# Designing a binder against the RelE toxin, one change at a time

The target is RelE, a bacterial toxin that cleaves messenger RNA on the ribosome and is held in check by its antitoxin partner, RelB. The binder is a 94-residue minibinder.

Target sequence: MSRWRIEFDDRAAKQFRRLGVVDQKRVRSFLDDRVLQSDDPRVLGKSLSGPMAGLWRYRVGDLRIVVRIEHDVLVVYVVAIDDRSRVYR

Starting binder sequence: MTKEEARKRIVKLAEKLLKENGIEVPSTEKEKEEFKKSAVELESEDGNIYYIKLEMKDGGKTKIANVLVGGKVYKIPISSYIFTDFIQLFLVLE

Computed backbone of the complex, before any changes:
């Protein structure tokens, strides 16, 4: 068992539930099979800068998963899921 | 959405938040200079320059928009909804 946990912010959980089944499976597989199995979840992502400094981003297909990584309590906290192909209204 | 549209929406959101919930915090000139280096610079339609930086506290339970404008720094507590709106807009600028 991985010592890391995944937690979702309430808004991010809603975003996840609104994804299509294929995208949900891709995200879950990435989180369970890659992120949770990692000694350091930062290695799998990119550090964000500027206004989002302190956050990290994973890329899963056309999706971007923005997280905060809490080393003190070993939690990857999902704050947003974004679809690059989506037109923002 | 274009990067220009995203910039305008970010500034409009910050302007609204300042009017409703802005609380000025004392800051030294050194702290303001460091803020400017680590934040995105955005110009309003009125020519005011905004610097914005997101912050999470208390294990993510508290979300804050830090705004520097007019030589003053404001800390504005925001909802998860608004925090995510900022994230999505800033991702357009990436």

Structures and outcomes alike are computed: plausible guesses from a structure prediction model, with nothing measured.

In the starting model, the binder's third helix does much of the work. Leu91, Ile87 and Phe90 lie against a greasy patch of the target that includes Met52 and Val66. Nearby, Ser80, Tyr81, Thr84 and Asp85 face the target's Asp9 and Arg11. The strands add a second contact area: Val40 and Leu54 meet the target's Pro51, Met56 covers Arg68, Tyr77 and Val79, and Lys63 forms a salt bridge with Asp9. At the edge, Met1 and Gln88 touch the target's Tyr88, and Arg9 reaches the backbone of Arg89.

Each variant below is built on the best design so far, and its changes are kept only if the prediction improves.

## 1. L91I

What's the binding outcome of L91I, a change near the end of the binder's third helix?

Prediction: a large reduction. The change is dropped.

Leu91 sits against the target's Met52, Arg64, Val66 and Asp82. Ile91 keeps the first three neighbors and loses Asp82. Both side chains are greasy and equal in size, so the difference is one of shape, and this spot may be sensitive to it. The one lost contact seems too little to account for so large a drop.

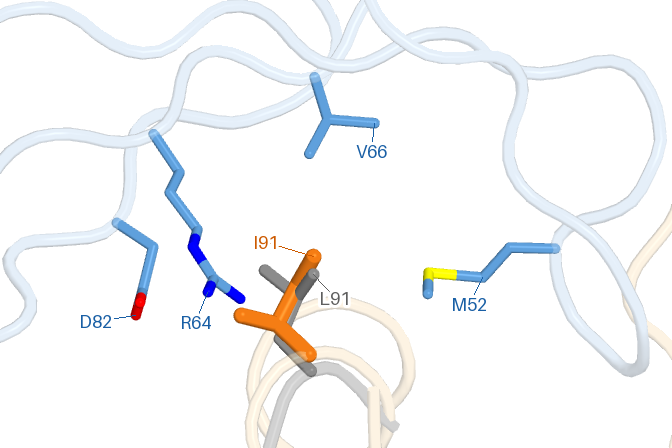
L91I, with the old side chain in gray, the new one in orange and the target's Met52, Arg64, Val66 and Asp82 in blue. The close-ups each come from a single predicted structure, whose polar contacts are dashed; the text counts only contacts that most of the models share.

## 2. R9I/K63R/E94F

May I ask you to tell me whether the R9I/K63R/E94F variant binds the target less or more avidly than the best design so far? The changes fall in the first helix, the third strand and the C-terminal tail.

Prediction: less avidly. None of the three is kept.

Arg9 uses its side chain to hydrogen-bond to the backbone of the target's Arg89; Ile9 has no steady contact. Arg63 keeps the salt bridge with the target's Asp9 and adds a hydrogen bond to Tyr77, while Phe94 now rests on Pro51. Elsewhere, Gln88 gains a hydrogen bond to Arg11 and Ser80 loses its own to Asp9. Isoleucine's side chain cannot hydrogen-bond, which may be part of the cost, but the three changes are not separated.

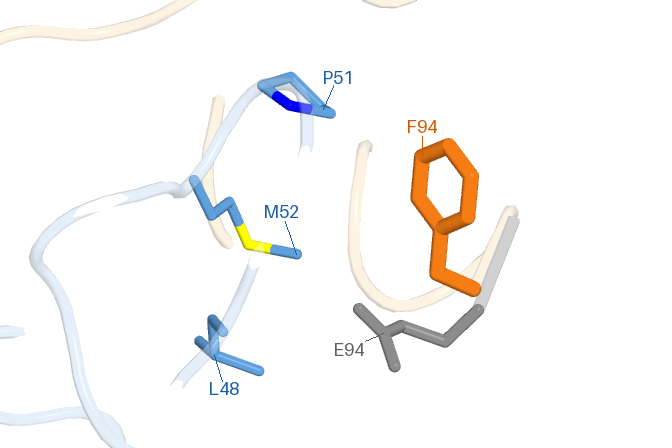
E94F, with the target's Leu48, Pro51 and Met52.

## 3. T84W/E94M

I was wondering whether you might tell me if the T84W/E94M change, in the third helix and at the tail, makes this binder a weaker binder of the target.

Prediction: yes, a much weaker binder. The best design so far stays as it was.

Thr84 lies against the target's Arg11, and Glu94 only grazes Leu48. With both replaced, the model no longer places either side chain reliably, so there are no new contacts to interpret. Tryptophan is far bulkier than threonine and may not fit here, though Met94 could share the blame.

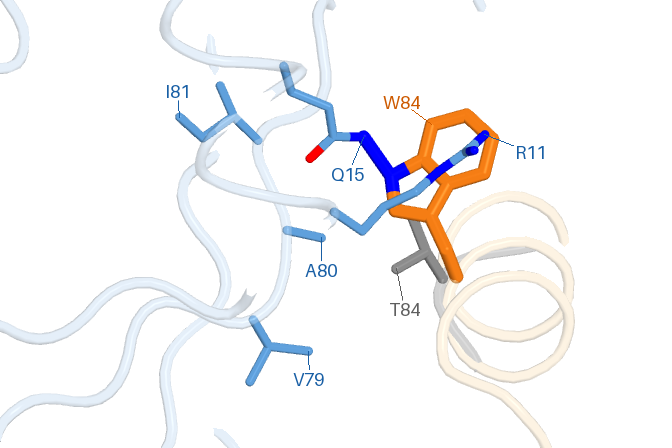
T84W, with the target's Arg11, Gln15, Val79, Ala80 and Ile81.

## 4. M1Y/L89G

With respect to the target, does the M1Y/L89G variant, changed at the N-terminus and in the third helix, bind more tightly than the best design so far?

Prediction: no; binding is weaker. Neither change is carried forward.

Met1 rests on the target's Tyr88. Tyr1 instead pairs backbone to backbone with Val87. Leu89 makes only slight contact with Tyr88, and Gly89 makes none. Farther along the helix, Tyr81's backbone hydrogen bond and Asp85's salt bridge, both to Arg11, disappear. Glycine tends to loosen helices, which might explain these distant losses, but the variant cannot say which change matters.

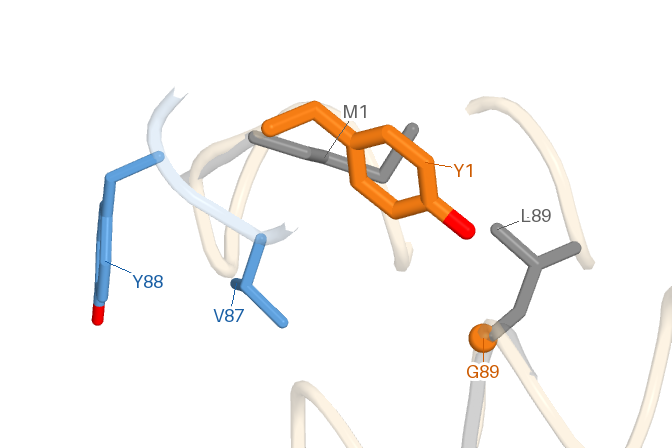
M1Y and L89G, with the target's Val87 and Tyr88.

## 5. R9S/S38K/M56D

True or false: compared with the best design so far, R9S/S38K/M56D changes binding to the target very little. The positions lie in the first helix, the second helix and the second strand.

Prediction: false; binding deteriorates. All three changes are dropped.

Ser9 loses the hydrogen bond that Arg9 makes to the backbone of the target's Arg89. Lys38 brushes Gly50 and Pro51 just as Ser38 did. Met56 covers Arg68, Tyr77 and Val79, whereas Asp56 forms a salt bridge with Arg68 and gives up the other two. A small charged group is a poor match for Val79, so the new salt bridge may not repay the lost greasy contact. The loss at Arg9 could also contribute.

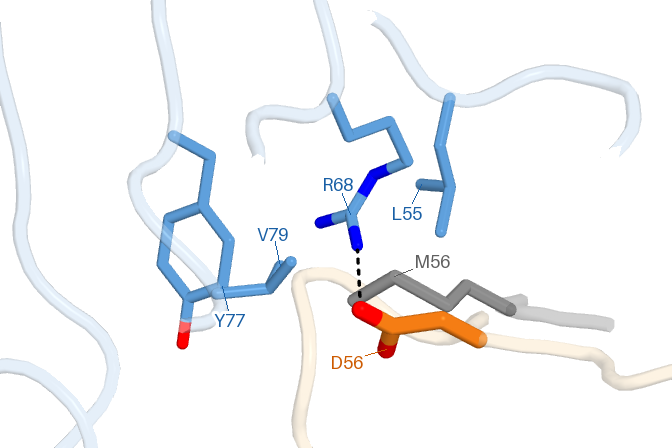
M56D, with the target's Leu55, Arg68, Tyr77 and Val79.

## 6. K53L/S80I/Q88M

Should I expect K53L/S80I/Q88M, one change in the second strand and two in the third helix, to boost binding?

Prediction: no, expect a decline. The starting design remains the best so far.

Leu53 touches the target's Gly50 and Pro51 as lightly as Lys53 did. Ser80 hydrogen-bonds to Asp9; Ile80 merely sits against Asp9 and Arg11. Met88 leaves Tyr88 for Asp82. Thr84 gains contact with Ala80, and Ile87 with Leu55. A greasy side chain between two charged residues is a plausible weakness, but the contacts do not settle which change costs the most.

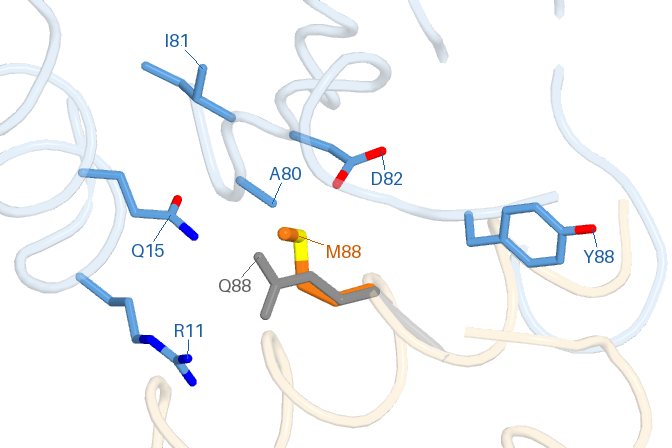
Q88M, with the target's Arg11, Gln15, Ala80, Ile81, Asp82 and Tyr88.

## 7. Y81K

What's the binding outcome of Y81K, a single change in the third helix?

Prediction: an improvement. Lys81 is carried forward.

The contacts would not have suggested it. Tyr81 lies against the target's Arg11 and hydrogen-bonds to it through its backbone. Lys81 still lies against Arg11, but the backbone bond is gone, two positive charges now sit close together, and Asp85 loses its salt bridge with the same arginine. Nothing in the modelled interface explains the gain.

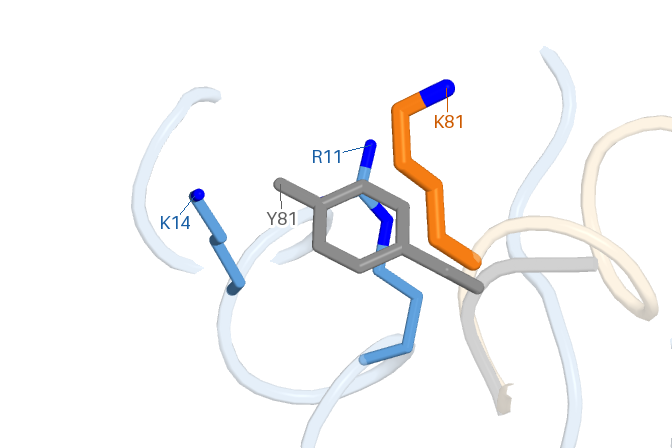
Y81K, with the target's Arg11 and Lys14.

## 8. S38N/G59R

May I ask you to tell me whether the S38N/G59R variant, changed in the second helix and in a loop, binds the target less or more avidly than the best design so far?

Prediction: more avidly. Both changes are kept.

Asn38 grazes the target's Gly50 and Pro51, much as Ser38 did. Gly59 has only slight contact with Arg68, Glu70 and Tyr77. Arg59 reaches Glu7 and forms a salt bridge, though it also comes near the like-charged Arg5. The new pairing of opposite charges is a reasonable candidate for the gain, but Asn38 was not tested apart from it.

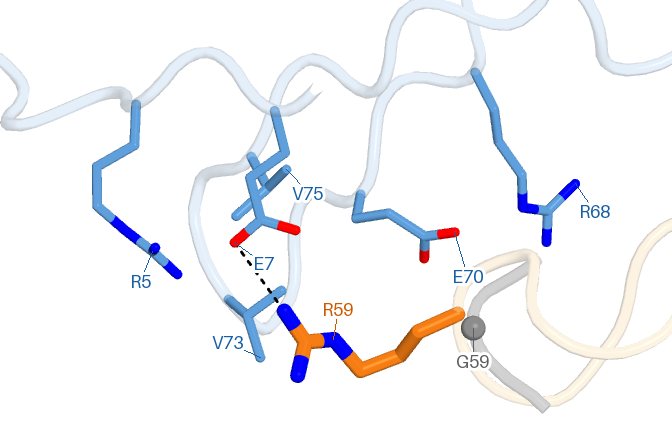
G59R, with the target's Arg5, Glu7, Arg68, Glu70, Val73 and Val75.

## 9. F90E

I was wondering whether you might tell me if the F90E change, in the third helix, makes this binder a weaker binder of the target.

Prediction: yes, a far weaker binder. Phe90 stays.

Phe90 lies against the target's Pro51 and Met52, and Glu90 still touches both. Two interactions even appear elsewhere: a backbone hydrogen bond from Met56 to Arg68, and a salt bridge between Glu94 and Arg57. The likely problem is the kind of contact: glutamate swaps a broad aromatic ring for a charge beside two greasy residues.

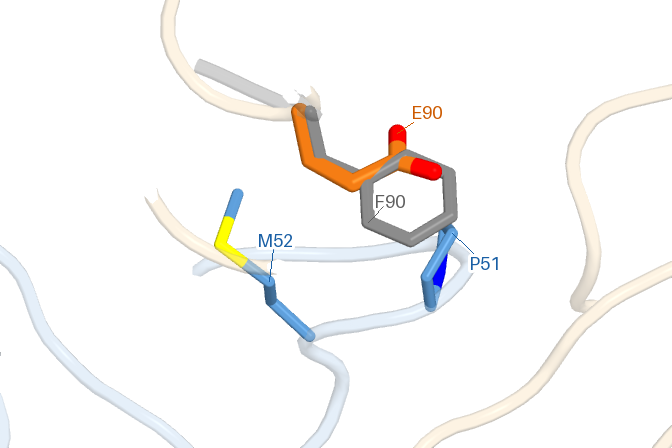
F90E, with the target's Pro51 and Met52.

## 10. V40I/M56A/K63A

With respect to the target, does the V40I/M56A/K63A variant, with one change in each of the first three strands, bind more tightly than the best design so far?

Prediction: no; binding is much weaker. None of the changes is kept.

Ile40 holds the same place against the target's Pro51 as Val40. Ala56 keeps only a light touch on Arg68, losing Tyr77 and Val79, and Ala63 loses the salt bridge with Asp9. Lys53 gains contact with Pro51, while Gln88 lets go of Asp82, its neighbor in the best design so far. Alanine is too small to fill Met56's place and has no charge to replace Lys63's; either loss, or both, could lie behind the drop.

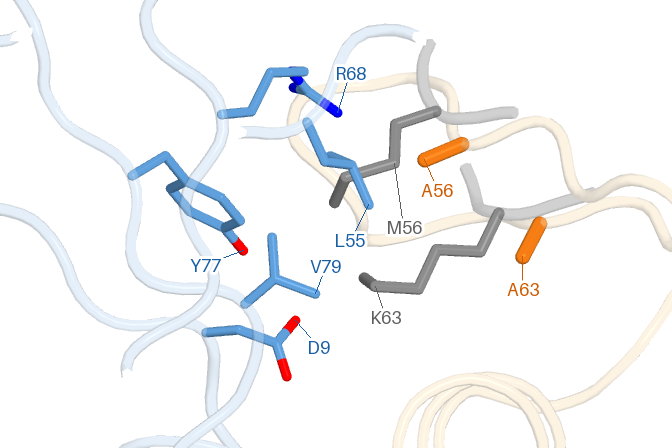
M56A and K63A, with the target's Asp9, Leu55, Arg68, Tyr77 and Val79.

## 11. M56L/K75E/Q88S

True or false: compared with the best design so far, M56L/K75E/Q88S changes binding to the target very little. The positions are in the second strand, the fourth strand and the third helix.

Prediction: false; binding improves. All three changes are carried forward.

Leu56 stays against the target's Arg68 but no longer reaches Tyr77 or Val79. Position 75 has no steady target contact before or after. Gln88 rests against Asp82, whereas Ser88 hydrogen-bonds to it. Lys53 also settles against Pro51. The polar serine suits the charged Asp82, which may help, but the variant does not show how the gain is shared.

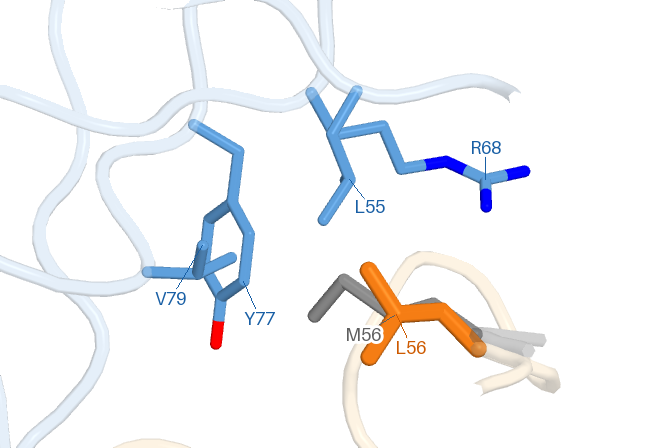
M56L, with the target's Leu55, Arg68, Tyr77 and Val79.

## 12. T62I

Should I expect T62I, in the third strand, to boost binding?

Prediction: no, expect no real change. Thr62 stays.

Neither Thr62 nor Ile62 has a steady contact with the target. With no interface role to gain or lose, a flat result is unsurprising.

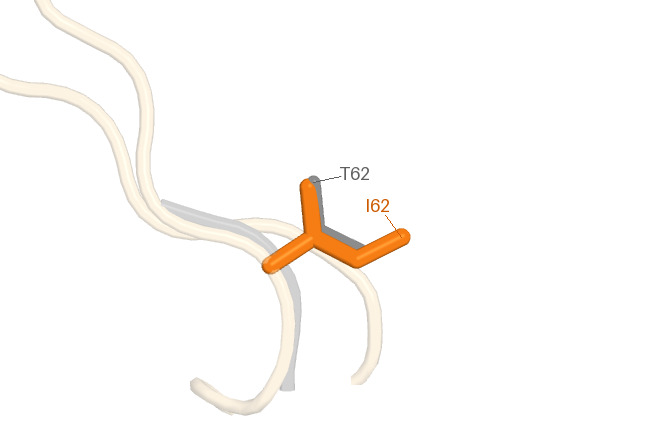
T62I, with no target residue close enough to be drawn.

## 13. L56A/F90V/E94D

What's the binding outcome of L56A/F90V/E94D, which trims side chains in the second strand, the third helix and the tail?

Prediction: a large reduction. The best design so far is unchanged.

Leu56 lies against the target's Arg68, Phe90 against Pro51 and Met52, and Glu94 skims Lys46, Leu48 and Met52. In the variant, the model cannot settle any of the three new side chains. Ala56 and Val90 both offer less greasy surface, and Val90 also lacks the aromatic ring, so a weakened hold is plausible. The separate shares are unknown.

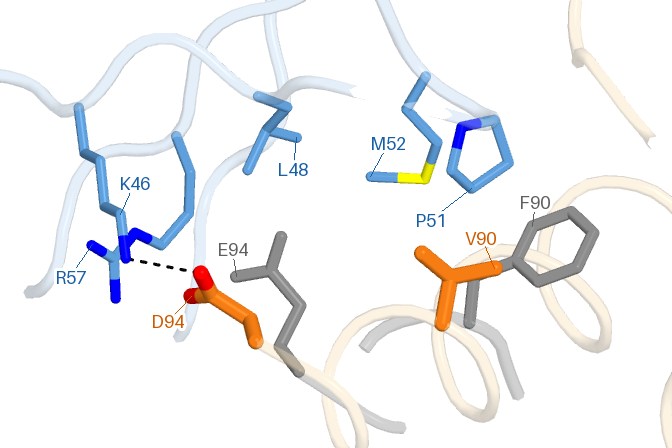
E94D and F90V, with the target's Lys46, Leu48, Pro51, Met52 and Arg57.

## 14. D58N/P77K

May I ask you to tell me whether the D58N/P77K variant, changed in a loop and in the fourth strand, binds the target less or more avidly than the best design so far?

Prediction: about equally avidly. Neither change is carried forward.

Asp58 and Pro77 have no steady contact with the target, and neither do Asn58 and Lys77. The charge changes at both sites, but apparently too far from the target to matter.

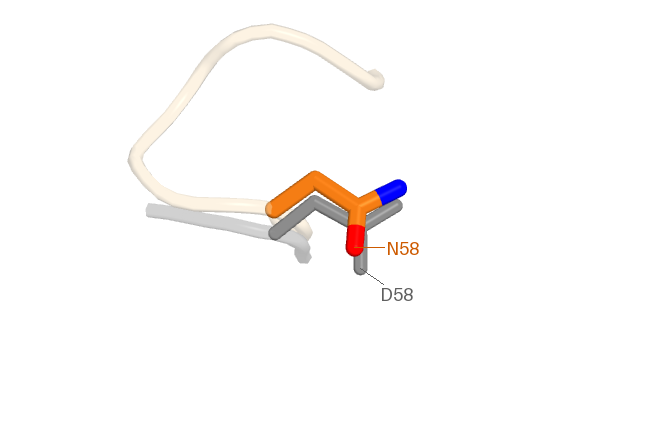
D58N, with no target residue close enough to be drawn.

## 15. A39V/L56A/K63D

I was wondering whether you might tell me if the A39V/L56A/K63D change, spread over the first three strands, makes this binder a weaker binder of the target.

Prediction: yes, a far weaker binder. All three changes are dropped.

Val39 sits more firmly on the target's Gly50 than Ala39 did. Ala56 loses its side-chain contact with Arg68, leaving a backbone hydrogen bond. Asp63 exchanges the salt bridge with Asp9 for one with Arg11. Around them, Lys53 leaves Pro51, Ser80 loses its hydrogen bond to Asp9, and Lys81 leaves Arg11. Asn38 pairs with Gly50 through the backbone, while Arg59 gains a backbone hydrogen bond to Tyr77 but nears the like-charged Arg68. Reversing the charge opposite Asp9 is a likely handicap, though not an isolated one.

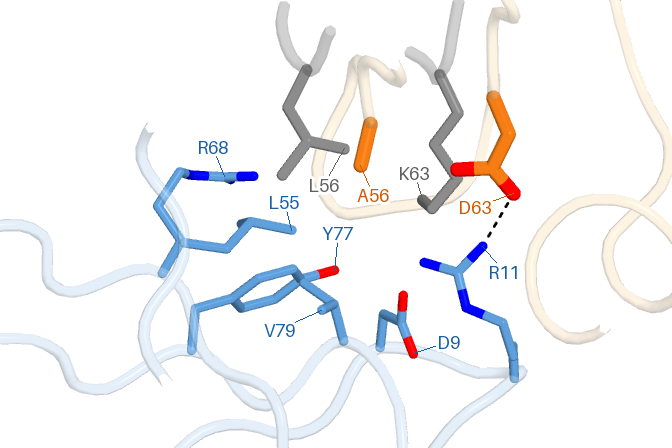
L56A and K63D, with the target's Asp9, Arg11, Leu55, Arg68, Tyr77 and Val79.

## 16. K53R/I87A/E94Q

With respect to the target, does the K53R/I87A/E94Q variant, changed in the second strand, the third helix and the tail, bind more tightly than the best design so far?

Prediction: no; binding is weaker. The three original residues stay.

Ile87 lies against the target's Met52 and Val66; Ala87 has only faint contact with Met52 and Ala80. Arg53 loosens the hold that Lys53 had on Pro51, and Gln94 makes slight contacts, as Glu94 did. Alanine's smaller greasy surface is a sensible suspect, but Arg53 may matter too.

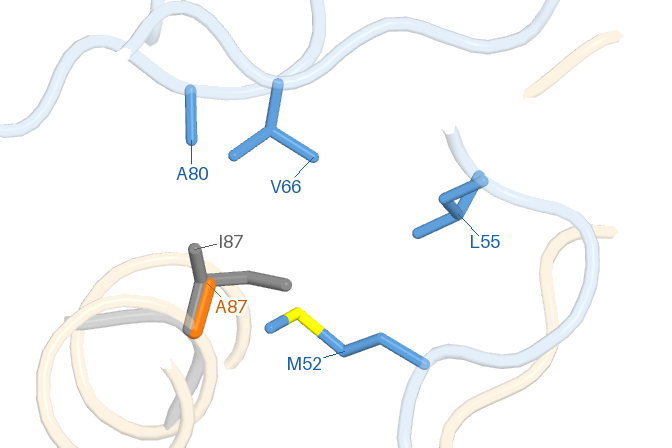
I87A, with the target's Met52, Leu55, Val66 and Ala80.

## 17. P77K

True or false: compared with the best design so far, P77K, a lone change in the fourth strand, changes binding to the target very little.

Prediction: true. Pro77 stays.

Neither Pro77 nor Lys77 has a steady contact with the target. Phe83 does lose its place against Val79, yet the predicted outcome hardly moves.

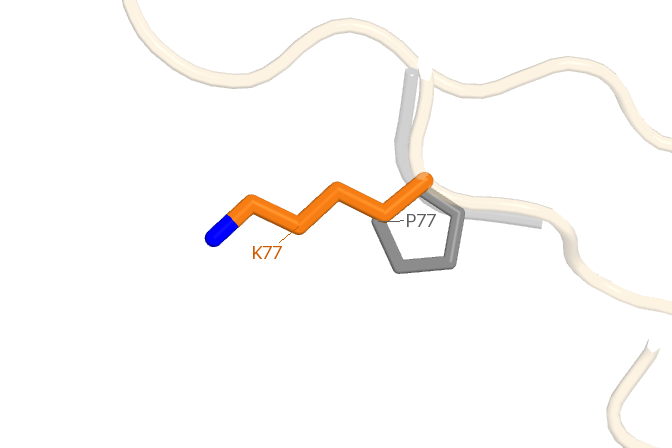
P77K, with no target residue close enough to be drawn.

## The final design

The overall best is the variant from trial 11, which carries S38N, M56L, G59R, K75E, Y81K and Q88S. It is predicted to bind far better than the starting design, and its modelled interface is confident.

Final binder sequence: MTKEEARKRIVKLAEKLLKENGIEVPSTEKEKEEFKKNAVELESEDGNIYYIKLELKDRGKTKIANVLVGGKVYEIPISSKIFTDFISLFLVLE

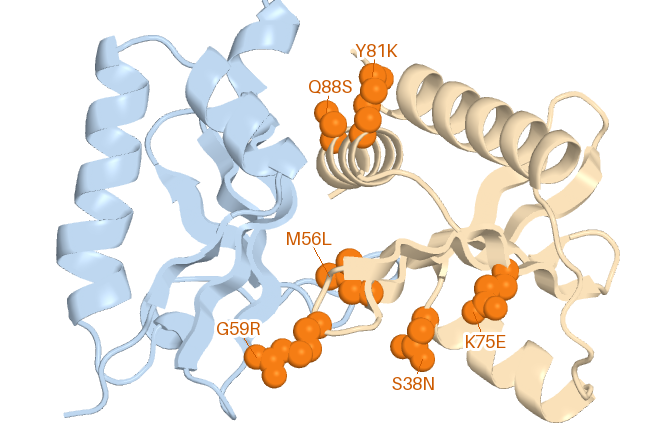
The whole final complex, with the target in pale blue, the binder in pale orange and the side chains that differ from the start as orange spheres.

## What this target wants from a binder

The predictions favor a greasy core on the binder's third helix. Position 90 calls for a large aromatic side chain against the target's Pro51 and Met52: glutamate alone costs a great deal, and valine fails in company. Position 91 favors leucine, since even isoleucine is predicted to be much worse. Position 87 probably wants a bulky greasy residue near Met52 and Val66, though alanine was tried only alongside other changes.

On the strands, position 56 favors a sizeable greasy side chain beside Arg68. Leucine appears in an improved variant, while aspartate and alanine appear only in weaker ones, always in company. Position 63 favors a positive charge facing Asp9. Alanine and aspartate both accompany large losses; arginine keeps the salt bridge, but its variant is still weaker, so lysine is the safer choice.

Around the rim, small polar residues look suitable: serine at 80 near Asp9, and serine at 88 near Asp82. Arginine at 59 can reach acidic residues, with Glu70 its partner in the final model. Lysine at 81 is favored despite sitting near Arg11, and the contacts do not say why.

The things to avoid are charge in the greasy core, trimming the large side chains there, and probably tryptophan at 84. Changes at positions 62 and 77, far from the target, are predicted to do little.